Engineer: The target is Darcynin from the Telluria group, possibly just one domain of it: MTLANQETLPALTGFIVVKALPAWTSLGFGEQLVLLQAHVEPVLQRYHEQVRLLMYDVEKALTSAATDIWVWESTDRAAYNQLMVDLQKTPFWGRYFEVLDMLDGARGDAIFQLSSWQFRTGVPVME

The starting binder is an antibody Fv: VH: EVQLVESGGGLVQPGGSLRLSCAASGFLLRVYIMSWVRQAPGKGLEWVSLIDIFGGTTYADSVKGRFIISRDNSKNTLYLQMNSLRAEDTAVYYCARRGSNNAMDVWGQGTTVTVSS VL: DIQLTQSPSFLSASVGDRVTITCRASQGIDDDLAWYQQKPGKAPKLLIYGADELESGVPSRFSGSGSGTEFKLTISSLQPEDFATYYCQQEDDSDRITFGQGTRLEIK

Predicted structure:
Amino acid sequence: MTLANQETLPALTGFIVVKALPAWTSLGFGEQLVLLQAHVEPVLQRYHEQVRLLMYDVEKALTSAATDIWVWESTDRAAYNQLMVDLQKTPFWGRYFEVLDMLDGARGDAIFQLSSWQFRTGVPVME
Amino acid sequence: EVQLVESGGGLVQPGGSLRLSCAASGFLLRVYIMSWVRQAPGKGLEWVSLIDIFGGTTYADSVKGRFIISRDNSKNTLYLQMNSLRAEDTAVYYCARRGSNNAMDVWGQGTTVTVSS
Amino acid sequence: DIQLTQSPSFLSASVGDRVTITCRASQGIDDDLAWYQQKPGKAPKLLIYGADELESGVPSRFSGSGSGTEFKLTISSLQPEDFATYYCQQEDDSDRITFGQGTRLEIK
């Protein structure tokens, strides 16, 4: 009679895999902040009720060309898609960072989660 | 060394069809907005079509319903299927990558389409 | 659609001259105006984006200015390699792109 509503959950996660380019890496920290405030912050603020950004430095963790992953958490697919289009219009898409790939999807069903994964999330890990 | 290389141009009769290709190298085509722009002999630049990173397409009124932009991500290649060709479609066709502020920062060298009896 | 009108359509000038090309939009647009240089038989080359931002590798004698409905490309001291055709370009909110008709710059 009553069915589970898991398929209606709004959460999605986007992954933008990038490589910092010399136009970015040659800049000092203060210059980088000015560029983020000028080009990225306005885009994020337009969608801040639906979308969040987490930046991961992956240069140590991967032996690939990638330097960072931009992780996006969104409650609204349309807002996420429009944010990606808007972000593509900034120098952060292709001039300061090369976009190597982009992926997105919903969080997996708990049925498909491994017990070891839940063990790590349900029990304090001393690492 | 980002590059775009167009191909598939040629001579075609009015009412005919032709498919243009644009091979991209040095970047992943599917994560950038791509456009076709044409230039008739002795004339200025005219935007033809674009495809966004989600597969959404937009066309100039002069080609809507006759031209289809598409891409094959596995071949890193952009296409323009041109149907019901007319004499006014005669031009050099460029593919271009959209960069900052909607400007096109990478262009191919173009491929020539001639529509003539 | 937004119309972009360039003036002049044709300009004859000497090496060392300062020249200005104007692009006028039929209605107000954001600062997302670009300028391109094209030489005969070649693809267009991006010079300016965002109305006033110089593309990497473009000589500093090129500059852009303007907002709203009127934009300008200025070359502060013409060089022999600057004789070409120049185009402005914009993209509206519906992802439709338009170019100006072009300005041909020739040596006097």

Where does it sit?

Analyst: On a site combining helical residues such as N81, M84, V85, Q88 and K89, a loop from T90 to R95, and a strand from V99 to D104. Antibody residues are marked VH or VL and numbered sequentially along each chain; unmarked residues are the target's. Every structure and binding effect here is computed, not measured.

Engineer: The first trial is VH R98->N, in CDR-H3, where the arginine lies close to K89.

Analyst: It is predicted to bind better and becomes the parent. VH N98 makes a backbone hydrogen bond to Q88, and R95 trades its hydrogen bond with VL Y49 for one with VH S100 and a salt bridge with VH D105. Removing a positive charge beside a lysine probably relieves repulsion.

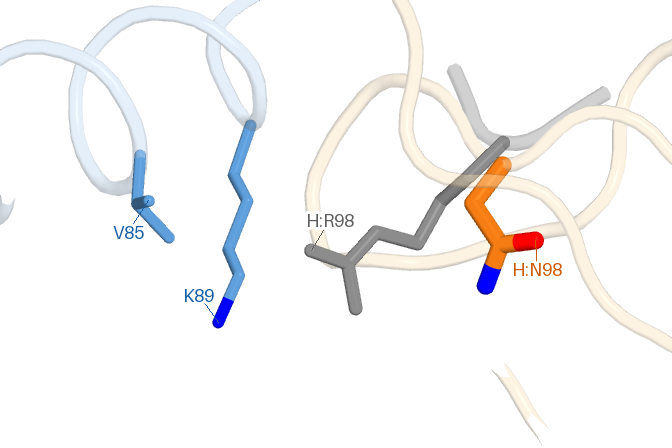
VH R98->N near V85 and K89, with the old side chain gray, the new one orange and target residues blue. Here and below, any dashes link polar atoms that lie close in one sampled model; the description keeps to bonds found in a majority of the models.

Engineer: What about VH R30->K/I33->A, in CDR-H1? The arginine pairs with D101 and hydrogen-bonds to the M102 backbone, while the isoleucine rests against Q88.

Analyst: Predicted affinity rises, and both mutations carry forward. VH K30 keeps the salt bridge, the VH A33 backbone hydrogen-bonds to Q88, and VH I53 now reaches V85 and Q88. Less bulk may let the helix settle closer, but neither mutation can be credited alone.

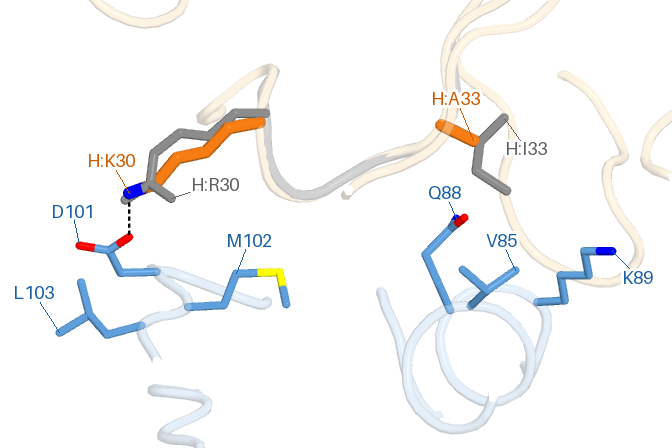
VH R30->K/I33->A with V85, Q88, K89, D101, M102 and L103.

Engineer: Next is VH N101->M, in CDR-H3. Its main chain hydrogen-bonds to that of K89.

Analyst: It ranks worse, so the parent stays. That bond survives, but neighboring VH S100 loses its hydrogen bond to R95. Asparagine may support the loop's shape better than methionine does.

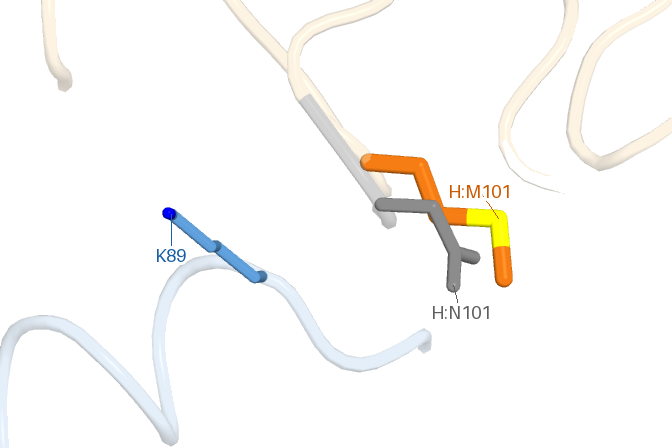
VH N101->M beside K89.

Engineer: And VH N102->E, where the asparagine only grazes K89?

Analyst: That is expected to hurt, and it is dropped. The glutamate lies against K89 without forming a salt bridge, and VH D105 loses its pairing with R95. An opposite charge nearby is apparently not enough.

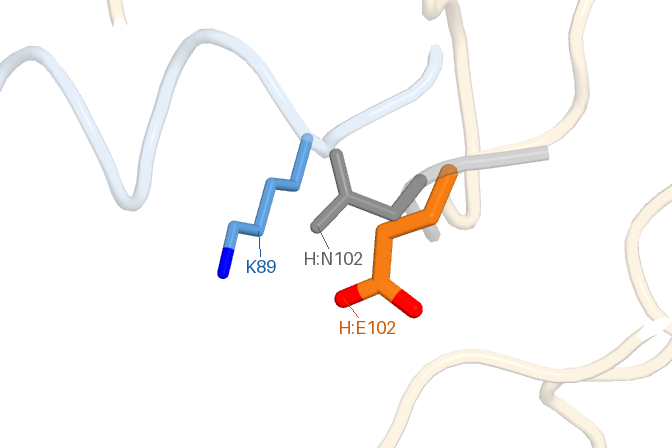
VH N102->E beside K89.

Engineer: VH F54, in CDR-H2, covers N81, M84, V85 and M102. What does VH F54->G do?

Analyst: It is predicted to bind far worse and is discarded. Glycine only brushes V85, and across the site R95 loses its salt bridges with VH D105 and VL E55. Leaving this largely hydrophobic patch without a side chain probably unsettles the whole fit.

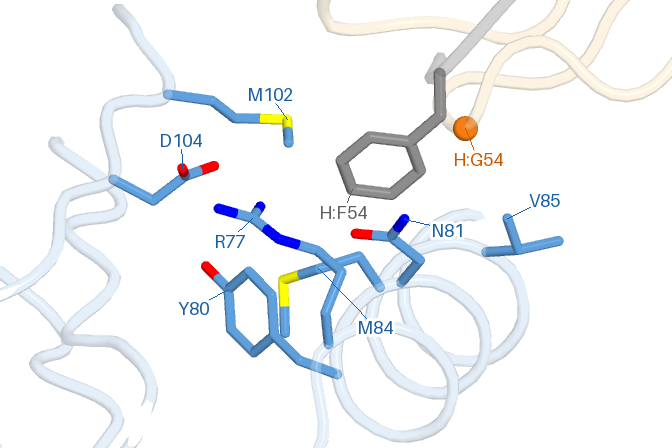
VH F54->G with R77, Y80, N81, M84, V85, M102 and D104.

Engineer: Back in CDR-H1, consider VH V31->T. The valine contacts V99, D101 and M102, and its backbone hydrogen-bonds to W93.

Analyst: This is predicted to stabilize the complex and gives the new parent. Threonine keeps all of those contacts but D101, and VH D52 now meets V85. A similarly shaped but more polar residue may suit the strand's edge, though no new hydrogen bond appears to confirm that.

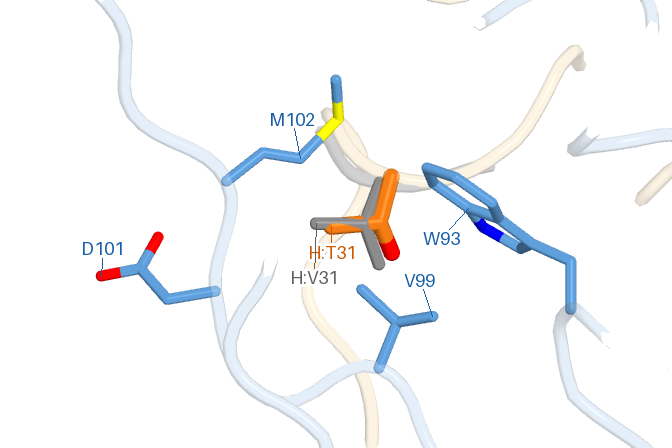
VH V31->T with W93, V99, D101 and M102.

Engineer: How does VH N101->M fare on this parent, where the asparagine still bonds to K89 through the main chain?

Analyst: Predicted affinity falls again, and asparagine stays. The backbone bond holds, while VH S100 stops packing against R95 and hydrogen-bonds to the T90 backbone. Both methionine trials disturb this neighbor, which suggests an indirect effect on the loop.

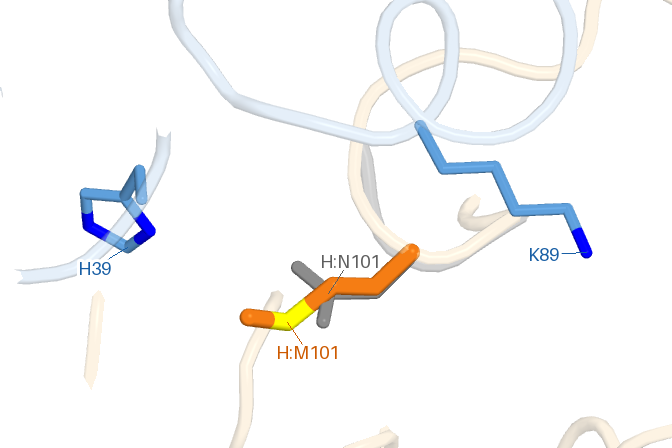
VH N101->M with H39 and K89.

Engineer: VH G99, in the same loop, lightly touches Q88 and K89. What happens with VH G99->D?

Analyst: It ranks far worse and is rejected. The aspartate cannot be placed reliably, so contacts offer no explanation. There may be no room for it, or the loop may need glycine's flexibility.

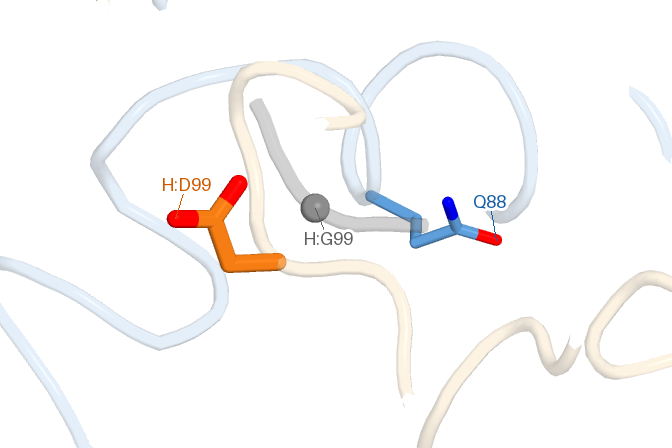
VH G99->D near Q88.

Engineer: In CDR-L3, VL D95 forms a salt bridge with K89. What about VL D95->E?

Analyst: Predicted binding is about the same, and the parent stands. Glutamate keeps the bridge, so the flexible lysine seems to accept either length of acid.

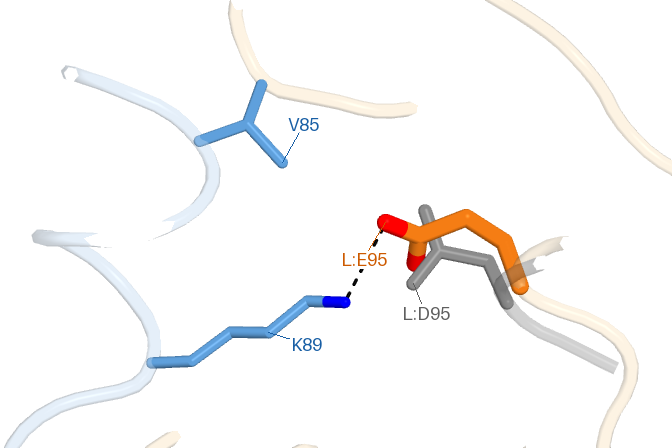
VL D95->E with V85 and K89.

Engineer: Now VH T31->I/VL Y49->F. The threonine contacts W93, V99 and M102, and the framework tyrosine lies against R95.

Analyst: The pair is expected to hurt badly, and neither is kept. Isoleucine retains those contacts and adds D101, while phenylalanine still meets R95, although VH S100 shifts toward T90. Each mutation removes a hydroxyl, which might matter, but their effects cannot be separated.

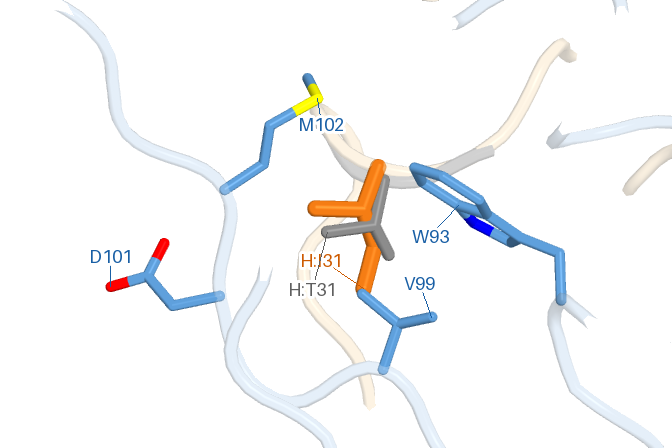
VH T31->I with W93, V99, D101 and M102.

Engineer: And VH F54->N/M104->L? The ring now spans Y80, N81, M84, V85 and M102, while the CDR-H3 methionine has no lasting target contact.

Analyst: It ranks about level with the parent, which stays. VH N54 touches N81 and hydrogen-bonds to its backbone, and VH L104 remains out of contact. That bond may offset the lost packing, which glycine could not do, though the leucine could also contribute.

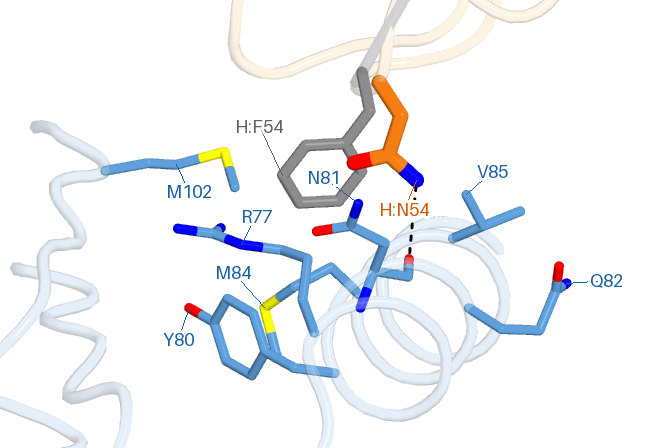
VH F54->N with R77, Y80, N81, Q82, M84, V85 and M102.

Engineer: What does VL Y49->N do to the tyrosine's contact with R95?

Analyst: It is predicted to destabilize the complex severely and is set aside. Asparagine makes no steady contact, and the hydrogen bonds from VH S100 to R95 and VH A33 to Q88 disappear, although CDR-H1 gains bonds to the V99 backbone. The aromatic ring probably holds the arginine in place.

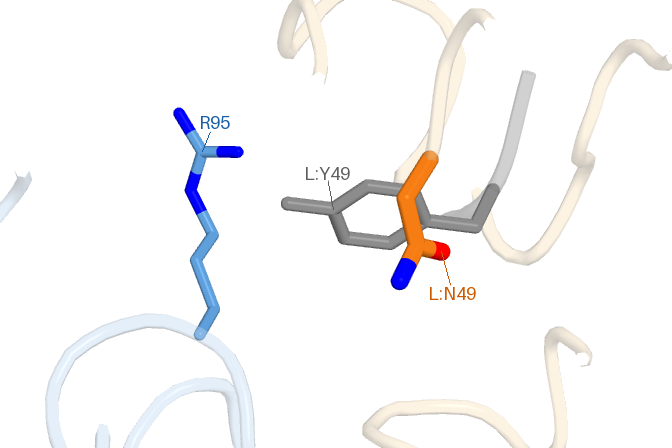
VL Y49->N near R95.

Engineer: Take VH T31->A/N101->M. The threonine sits against W93, V99 and M102, and the asparagine bonds to the K89 backbone.

Analyst: Predicted affinity falls sharply, so the parent is retained. Both positions keep their contacts, but VH I53 and VH F54 lose M102, and VH A33 loses its bond to Q88. Methionine already ranks worse alone, and alanine may add to the cost.

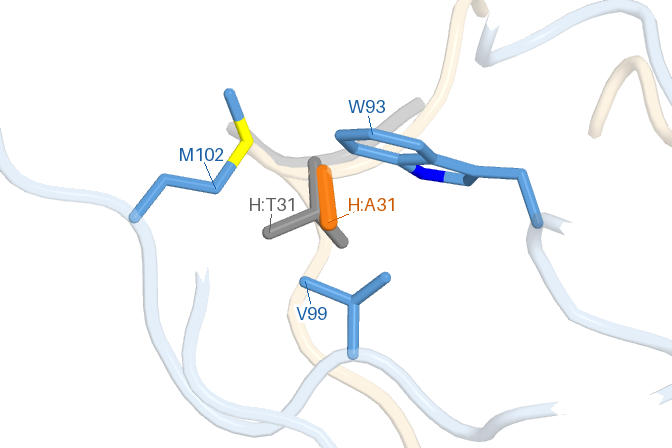
VH T31->A with W93, V99 and M102.

Engineer: What about VH N102->K, with the asparagine now packed against K89?

Analyst: It is predicted to bind worse and is not adopted. The lysine makes only glancing contact with K89, and the VH A33 bond to Q88 goes. Repulsion is plausible, but glutamate also ranks worse, so this spot may simply prefer a short, neutral residue.

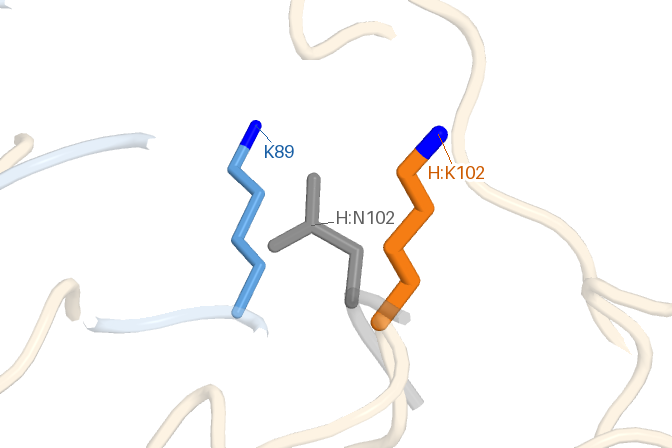
VH N102->K beside K89.

Engineer: And VH T31->A/F54->N? That changes the threonine by W93, V99 and M102, and the ring over Y80, N81, M84, V85 and M102.

Analyst: Predicted affinity is essentially unchanged, and the parent stays. VH A31 keeps W93 and V99 but loses M102, while VH N54 again bonds to the N81 backbone. Alanine is evidently tolerable in this pairing, and the hydrogen bond may again substitute for the ring.

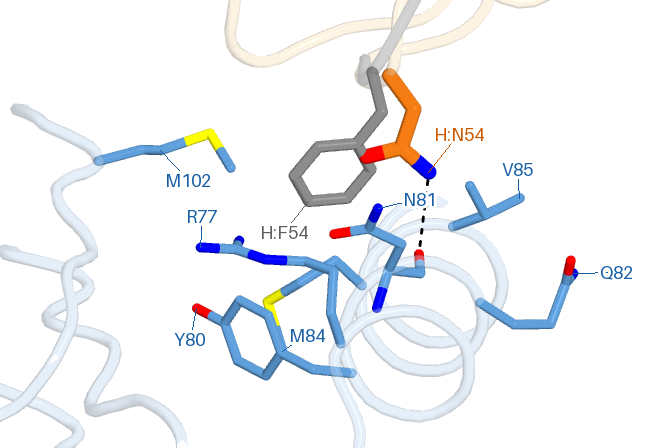
VH F54->N with R77, Y80, N81, Q82, M84, V85 and M102.

Engineer: Which design comes out best overall?

Analyst: The one carrying VH R30->K/V31->T/I33->A/R98->N. It is predicted to bind far better than the start, with moderate confidence in the modelled interface. Its sequence is: VH: EVQLVESGGGLVQPGGSLRLSCAASGFLLKTYAMSWVRQAPGKGLEWVSLIDIFGGTTYADSVKGRFIISRDNSKNTLYLQMNSLRAEDTAVYYCARNGSNNAMDVWGQGTTVTVSS VL: DIQLTQSPSFLSASVGDRVTITCRASQGIDDDLAWYQQKPGKAPKLLIYGADELESGVPSRFSGSGSGTEFKLTISSLQPEDFATYYCQQEDDSDRITFGQGTRLEIK

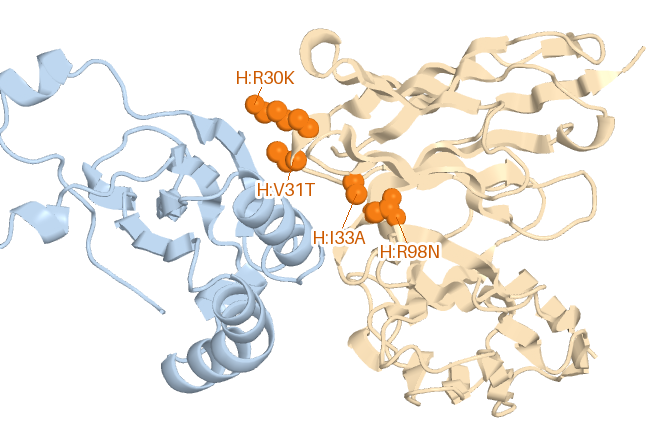
The whole final complex, with the target pale blue, the binder pale orange and the changed side chains as orange spheres.

Engineer: So what does this target want from a binder?

Analyst: The predictions favor acids around its two basic residues: VL E91 and VL D95 for K89, and VH D105 and VL E55 for R95, which also rests against the ring of VL Y49. In CDR-H1, they favor a positive VH 30 facing D101, threonine at VH 31, and a small VH 33, tested only alongside the lysine. VH I53 and VH F54 cover the patch around M84, V85 and M102, though a hydrogen-bonding asparagine appears able to replace the ring.

In CDR-H3, they favor glycine at VH 99 and asparagines at VH 98, VH 101 and VH 102. They argue against arginine at VH 98, aspartate at VH 99, methionine at VH 101, either charge at VH 102, glycine at VH 54 and asparagine at VL 49.